Side-chain preferences at a nanobody–kinase interface

The starting design is a nanobody of 118 residues, modelled against a kinase. It meets the target with all three complementarity-determining regions (CDRs) and with part of its framework.

Target sequence: MIHLVSGPIGAGKTTYAKDLSIKESSILFSEDDWLSKLFVPDAPEGLLNQPMQIVGEWATEKYQRCRGQIWLVCQQLLDNGISIVLDGAAANETQRDAIRKKASDNNVNFQLHYITAPEDIRRKRVFDRNIVQGETYSLEVTLAMYEHTESYYEPPVGKELSEAIVIET

Starting nanobody: QVQLVESGGGLVQPGGSLRLSCAASGFTLDDYPMTWVRQAPGKGPEWIAVIWGDVARPVTDSTKGRFTISRDNAKNTLYLQMTSLKPEDTALYYCAKIDSFLTFLYTRGPGTQVTVSS

The two are predicted to dock like this:
Amino acid sequence: MIHLVSGPIGAGKTTYAKDLSIKESSILFSEDDWLSKLFVPDAPEGLLNQPMQIVGEWATEKYQRCRGQIWLVCQQLLDNGISIVLDGAAANETQRDAIRKKASDNNVNFQLHYITAPEDIRRKRVFDRNIVQGETYSLEVTLAMYEHTESYYEPPVGKELSEAIVIET
Amino acid sequence: QVQLVESGGGLVQPGGSLRLSCAASGFTLDDYPMTWVRQAPGKGPEWIAVIWGDVARPVTDSTKGRFTISRDNAKNTLYLQMTSLKPEDTALYYCAKIDSFLTFLYTRGPGTQVTVSS
């Protein structure tokens, strides 16, 4: 079975996906975890401090490599009857439909998990989640990145939403 | 509970040295990429250095050759050795665990202030 976890920034997708993989005895793949471990430590000198557009272009190419390799591993797992949880490549219906096609091609079930919360709550989570020790964090560090990432998320609607497991956090 | 606590900041003269420490609890440092980030008043955060496994490297040219990231796995502690300090290095320094690069989710401590002044 393929579990696809989707949701806007700050909704709690990563925590849900981890818990789901344990509950369903499934193997979790997170594109962002793979990028963070495989590519971020080797980012070109100075890159991580560049404007978000430049960092985002670099990250996009690296996510595509992570996604390709993750799928090669997932194919072997599905061939052996092992269920997977995917956290990534699910921001829009085109990406979600690509995973639906992979499930159909492998004769396995597909389940979308839509993780959501009100935008004002998600915004506060993103900006405040490292201020647990009472330190004020610079809002401008995350605002442009937050709004950029938020603008690219297309929630499931209609039939896609009706077939999803919806989790409000 | 995952927690990071920075220490070792203070007032130092130009050309001086400091060693910052970051004590981690609730997770094993060696299991994650770790970084030092600094933020000066009125400026955005600047990534300084990253360590993952046996790879430790600078991120920014401005501190290259002067600042070194390291860790002690037995103490579950991250370090930033700073030398040849300049007034431009005055900032709040914090360590961070990168939880999600794309969605900007990271765990950090409250930071430690470094002030480089005559």
């Amino acid at each position: 079975m393929i579990h696809l976890v989707s949701g806007p920034i700050g909704a709690g997708k990563t925590t849900y996906a981890k818990d789901l993989s344990i509950k369903e005895s499934s193997i979790l793949f997170s594109e962002d975890d793979w990028l963070s471990k495989l590519f971020v430590p080797d980012a070109p000198e100075g890159l991580l401090n560049q404007p978000m557009q430049i960092v985002g272009e670099w990250a996009t190419e690296k996510y595509q490599r992570c996604r390709g390799q993750i799928w090669l591993v997932c194919q072997q797992l599905l061939d052996n009857g092992i269920s997977i949880v995917l956290d990534g490549a699910a921001a829009n219906e085109t990406q979600r439909d690509a995973i639906r096609k992979k499930a159909s091609d492998n004769n396995v079930n597909f389940q979308l998990h839509y993780i959501t919360a009100p935008e004002d709550i998600r915004r506060k989570r993103v900006f405040d989640r490292n201020i647990v020790q009472g330190e004020t964090y610079s809002l401008e560090v995350t605002l442009a990145m937050y709004e950029h990432t938020e603008s690219y998320y297309e929630p499931p609607v209609g039939k896609e939403l009706s077939e999803a497991i919806v989790i409000e956090t | 509970q995952v927690q990071l606590v920075e220490s070792g900041g203070g007032l130092v003269q130009p050309g001086g040295s400091l060693r910052l420490s970051c004590a981690a609890s609730g997770f094993t440092l060696d299991d994650y990429p770790m970084t030092w980030v600094r933020q000066a008043p009125g400026k955005g955060p600047e990534w300084i250095a990253v360590i993952w496994g046996d790879v430790a490297r600078p991120v920014t040219d401005s501190t290259k050759g002067r600042f070194t990231i390291s860790r002690d796995n037995a103490k579950n502690t991250l370090y930033l050795q700073m030398t040849s300090l300049k007034p431009e290095d005055t900032a709040l320094y914090y360590c961070a665990k990168i939880d999600s690069f794309l969605t900007f989710l990271y765990t950090r401590g409250p930071g430690t202030q470094v002030t480089v002044s005559s």

Residues are numbered sequentially along each chain, not by an antibody convention. CDR1 and CDR2 sit around target K37 and P41, where a helix gives way to a loop, while framework residue W47 rests against target L48. CDR3 reaches across several helices, placing its F101 among hydrophobic side chains of the kinase.

All structures here, and all gains, losses or ties in binding, are computed rather than measured. Each variant is made from the best design so far, called the reference, and is compared with it.

The first variant, V50F, enlarges a CDR2 valine that touches target P41. Binding is predicted to stay about the same, and the starting design remains the reference. The phenylalanine reaches target V40 and L48 as well as P41, so there appears to be room for a ring, though little to gain from filling it.

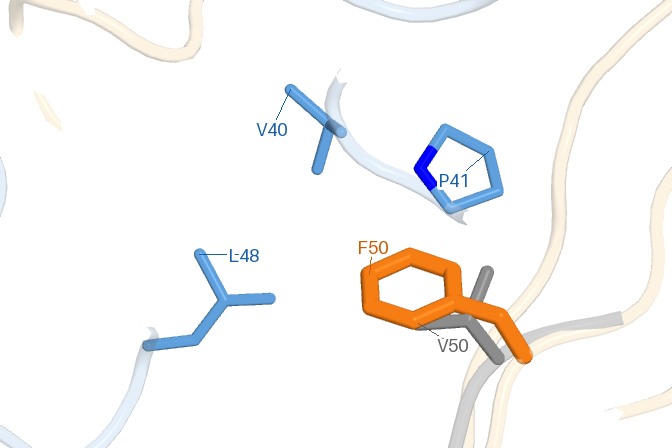
V50F beside target V40, P41 and L48, with the old side chain in gray, the new one in orange and target residues in blue. The close-ups each come from a single predicted structure, whose polar contacts are dashed; only those that persist from model to model count as bonds in the text.

In CDR3, S100H replaces a serine that hydrogen-bonds to target D32. The edit is expected to preserve affinity and is not adopted. Histidine lies against target T14 instead, while binder L102 loses its backbone hydrogen bond to target D32 and gains contact with target A59. The serine's bond seems dispensable, or at least replaceable by packing.

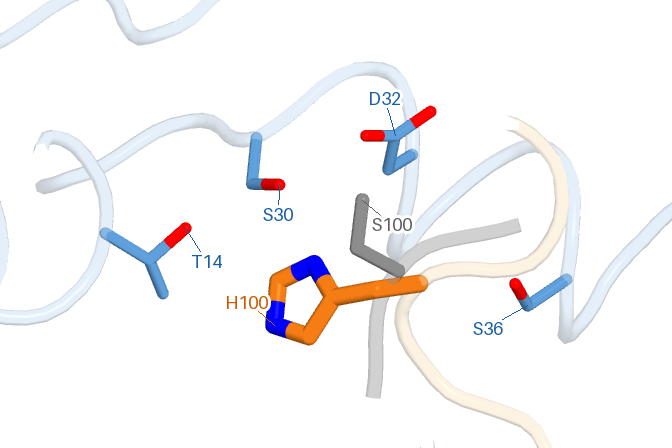
S100H with target T14, S30, D32 and S36.

L102Y alters a CDR3 leucine that leans on target Y63 and forms backbone hydrogen bonds to target D32 and Y63. Predicted binding is essentially unchanged, so leucine stays. Tyrosine keeps the bond to D32 and lies against that residue and target T149, but leaves Y63, probably exchanging one set of contacts for another of similar worth.

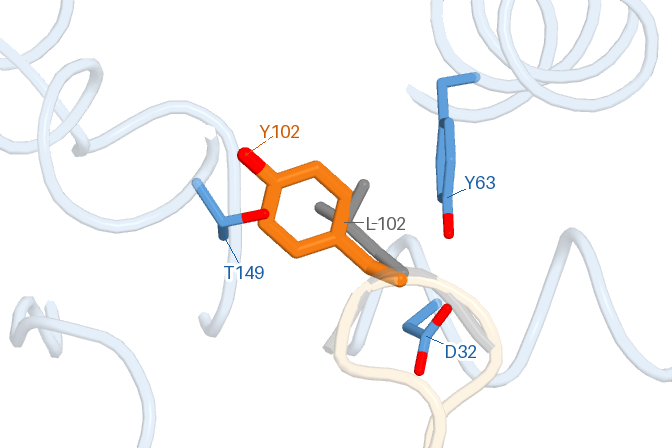
L102Y with target D32, Y63 and T149.

S100N returns to the serine bonded to target D32, this time substituting an amide. The variant is predicted to bind worse and is set aside. It cannot be placed reliably on the kinase, so contacts offer no explanation. Neither added size nor loss of the hydroxyl is a sufficient reason, since histidine is tolerated here.

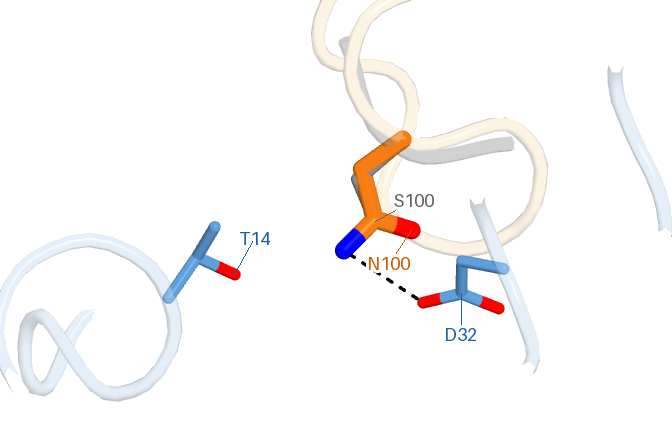
S100N with target T14 and D32.

T103D puts a negative charge in place of a CDR3 threonine that touches I9, in a target loop. Affinity is expected to hold steady, and the reference stands. The aspartate gives up that contact for a salt bridge with target K13, whose benefit may be offset by the lost packing and the cost of taking water from a charged group.

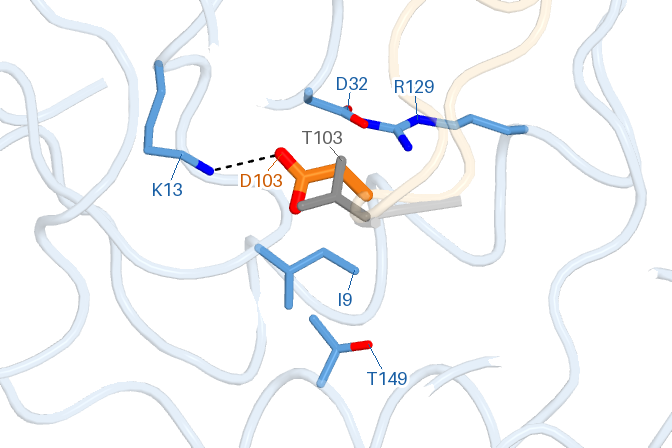
T103D with nearby target residues, including I9 and K13.

T103I makes the same threonine, beside target I9, fully hydrophobic. This variant is predicted to bind about as well as the reference and is not kept. Isoleucine touches target I9 and T149, while binder L102 loses its backbone bond to target D32. With polar, acidic and aliphatic residues faring alike, position 103 appears permissive.

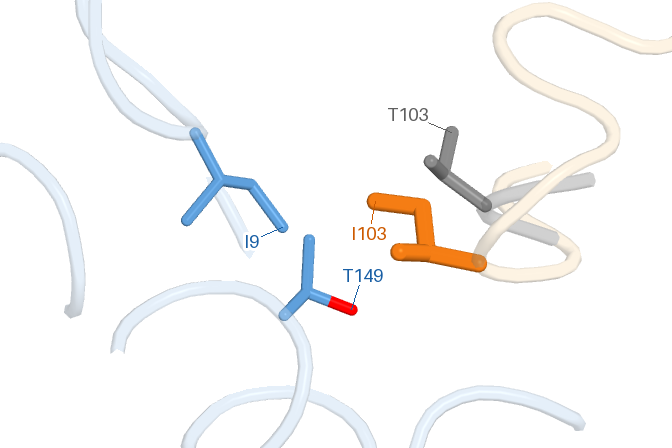
T103I with target I9 and T149, the earlier binder superimposed on the variant's pose.

In CDR2, W52Y replaces a tryptophan that lies against target K37 and P41 and hydrogen-bonds to the K37 backbone. The edit is predicted to strengthen binding, and the variant becomes the reference. Tyrosine retains both packing partners without the hydrogen bond. Around it, binder D31 gains a backbone hydrogen bond to target K37, binder P33 moves from target P41 to S36, and binder V55 reaches target P41. The smaller ring may let CDR1 and CDR2 settle more closely around the end of the helix.

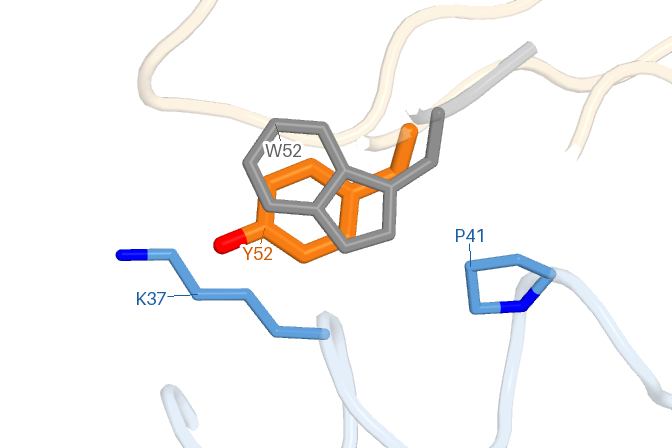
W52Y with target K37 and P41.

F101M changes the CDR3 phenylalanine, which in this reference is surrounded by target L35, V40, L48, V55, W58 and A59 and bonds through its backbone to target D32. The edit is expected to enhance affinity and is carried forward with W52Y. Methionine keeps target L35, V40 and L48, and its backbone bonds to target Y63 instead. Among other adjustments, binder Y32 meets target K37 and framework Q39 hydrogen-bonds to target S138, while binder V59 leaves target L48. A flexible hydrophobic chain may fit this patch with less strain than a rigid ring, even though it touches less of it.

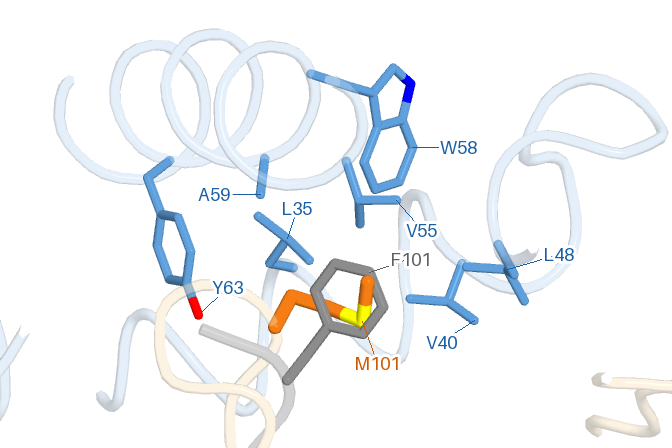
F101M among target L35, V40, L48, V55, W58, A59 and Y63.

Further along CDR3, Y106Q replaces a tyrosine whose backbone hydrogen-bonds to target N130. The variant is predicted to bind better, so the reference becomes W52Y/F101M/Y106Q. Glutamine itself only grazes target R129, which hardly accounts for the result. Elsewhere, binder W47 and I98 gain contact with target V40 and binder V59 regains target L48, although some contacts go, including the bond from binder S100 to target D32. The benefit may be indirect, with removal of the ring letting the nanobody reseat on the hydrophobic patch.

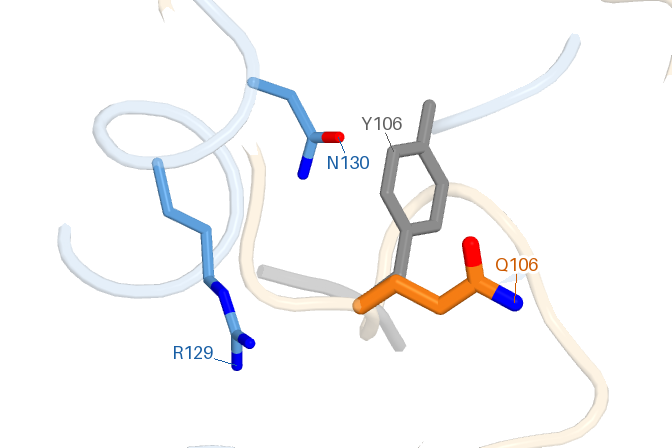
Y106Q with target R129 and N130.

In CDR1, P33I replaces a proline resting against target S36 and K37. The edit is predicted to weaken binding greatly and is discarded. No dependable arrangement of the complex emerges. Proline is compact and restricts the backbone, so a branched side chain could either crowd the target helix or change the shape of CDR1.

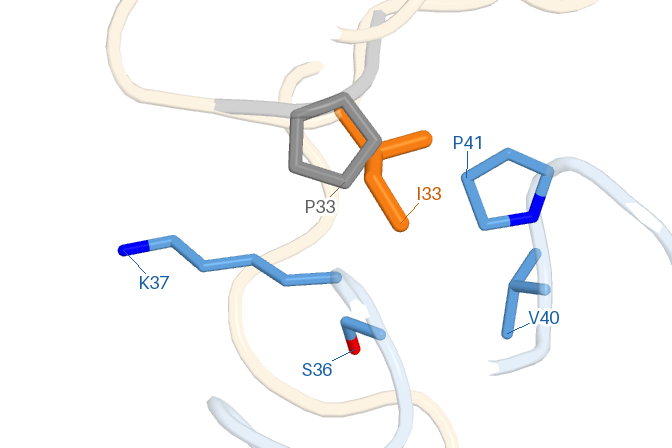
P33I overlaid on the reference pose, with target S36, K37, V40 and P41.

Y52Q exchanges the CDR2 ring lying against target K37 and P41 for a flexible amide. It is expected to reduce affinity sharply, and tyrosine is retained. The variant's placement is too uncertain for contacts to be read. Glutamine probably lacks the flat face that suits a proline ring and the aliphatic stem of a lysine.

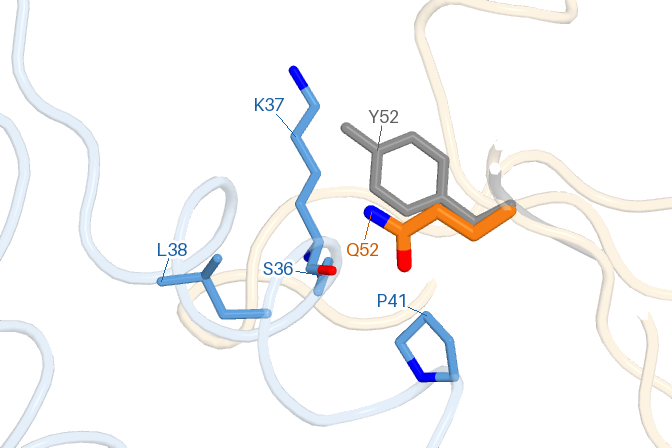
Y52Q overlaid on the reference pose, with target S36, K37, L38 and P41.

V59R alters a CDR2 valine that touches target L48 and shares a backbone-to-backbone hydrogen bond with target G46. The variant is predicted to bind far worse and is dropped. Arginine loses both interactions, instead bonding to the backbone of target P41 and A43 and lying against D42. The nanobody shifts, and its W47 loses a backbone bond to target N49. The new polar contacts apparently cannot replace the close alignment that a small hydrophobic residue allows.

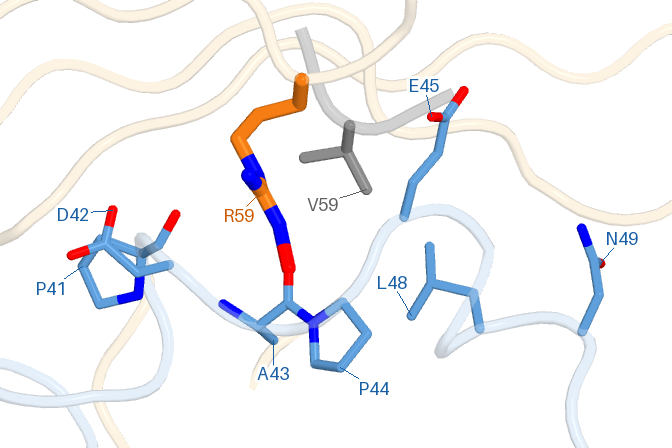
V59R with target P41 through E45, L48 and N49.

P33L places leucine at the CDR1 proline next to target S36 and K37. A large loss of affinity is predicted, leaving the reference as it is. As with isoleucine, the model finds no trustworthy placement. That two differently branched chains fare alike suggests a need for proline's small size or rigidity, though these variants cannot separate the two.

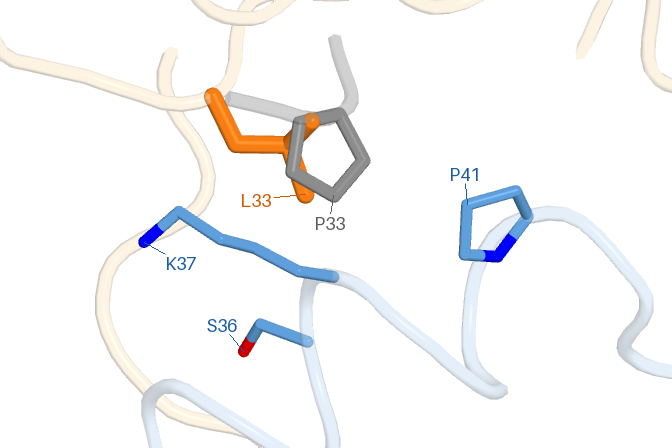
P33L with target S36, K37 and P41.

D31W introduces a large aromatic residue at a CDR1 aspartate that now only brushes target K37. The edit is expected to reduce affinity greatly and is not kept. Tryptophan makes similarly slight contact with K37, yet the pose shifts and binder F104 loses target Y146. Local contacts do not explain this, although an effect on the conformation of CDR1 is possible.

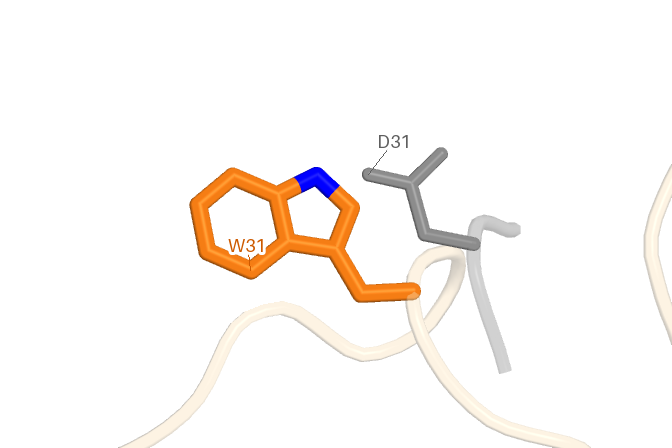
D31W, with no target residue near enough to be drawn.

Y52W restores the starting tryptophan in place of the tyrosine against target K37 and P41. The variant is predicted to bind far worse, so tyrosine stays. Tryptophan recovers its hydrogen bond to the K37 backbone but misses P41. The nanobody moves, its Y32 leaves target K37, its W47 loses the bond to target N49, and its E46 approaches the like-charged target E45. The penalty exceeds the earlier gain from W52Y, suggesting that the larger ring fits less well once the CDR3 edits are present.

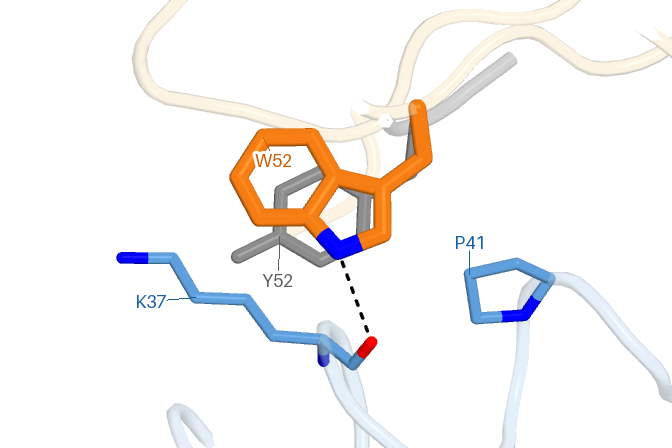
Y52W with target K37 and P41.

Y52D substitutes a short acidic side chain for the same tyrosine, beside target K37 and P41. This is predicted to weaken binding severely, and the reference is unchanged. The complex cannot be modelled with confidence. Aspartate could in principle pair with the lysine, but taken with glutamine and tryptophan, the result points to a need for an aromatic ring of moderate size.

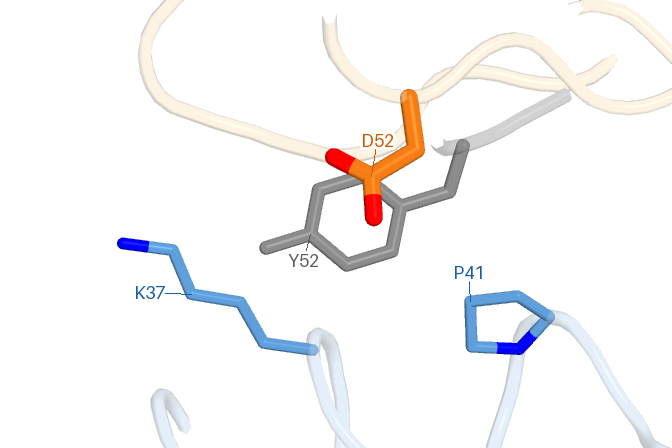
Y52D with target K37 and P41.

R57K changes a CDR2 arginine that lies against target D42 and hydrogen-bonds to the backbone of target P41 and A43. Affinity is expected to be much the same, and arginine is kept. Lysine forms a salt bridge with D42 in place of those bonds, and binder L105 gains contact with target V126. Either long, positive side chain seems to suit this acidic loop.

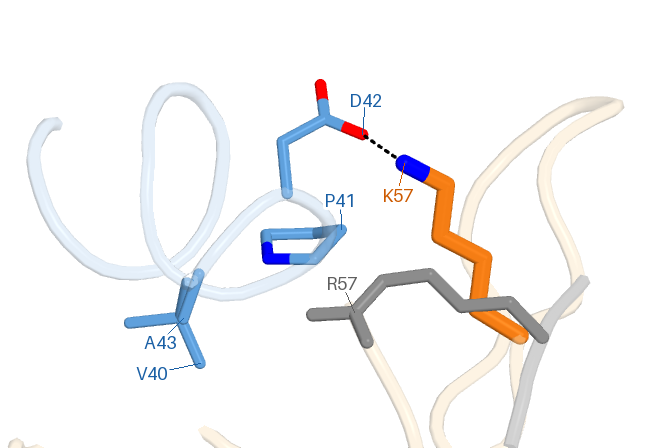
R57K with target V40, P41, D42 and A43.

The best design of the series is W52Y/F101M/Y106Q. It is predicted to bind far better than the starting design, although its modelled interface carries only moderate confidence.

Final nanobody: QVQLVESGGGLVQPGGSLRLSCAASGFTLDDYPMTWVRQAPGKGPEWIAVIYGDVARPVTDSTKGRFTISRDNAKNTLYLQMTSLKPEDTALYYCAKIDSMLTFLQTRGPGTQVTVSS

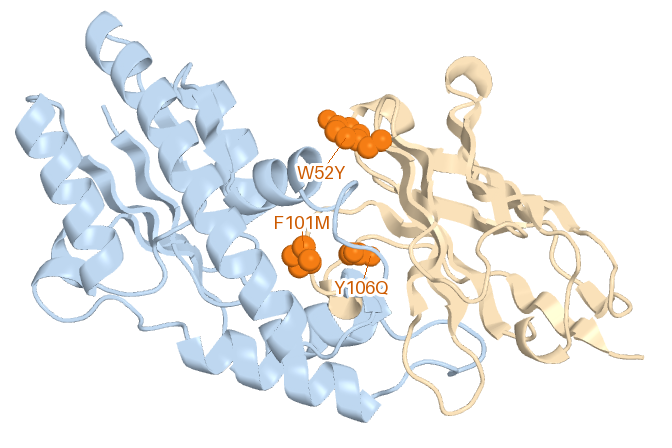
The whole final complex, with the target in pale blue, the binder in pale orange and the side chains of W52Y/F101M/Y106Q as orange spheres.

Against this kinase, the predictions favor close fit over added bulk. Around target S36, K37 and P41, they favor proline at binder position 33 and tyrosine at 52. Along the following target loop, they favor a positive residue at binder position 57 and a small hydrophobic one at 59, whose backbone pairs with target G46. Framework W47 supports this region against target V40, L48 and N49, and framework K64 forms a salt bridge with target E45, though neither binder residue is varied here.

In CDR3, the predictions prefer flexible, hydrophobic methionine to phenylalanine at 101, where it finally contacts target L35, V40 and W58, and glutamine to tyrosine at 106. Binder F104, also unvaried, covers a second hydrophobic patch formed by target I9, V126, T142, M145 and Y146. Binder positions 50, 102 and 103 accept the substitutions tried without predicted gain. The choices the predictions disfavor in the binder are larger aliphatic residues at 33, tryptophan or non-aromatic polar residues at 52, arginine at 59, tryptophan at 31 and, less severely, asparagine at 100. In these models, an extra hydrogen bond or contact is worth little if it disturbs how the rest of the nanobody sits.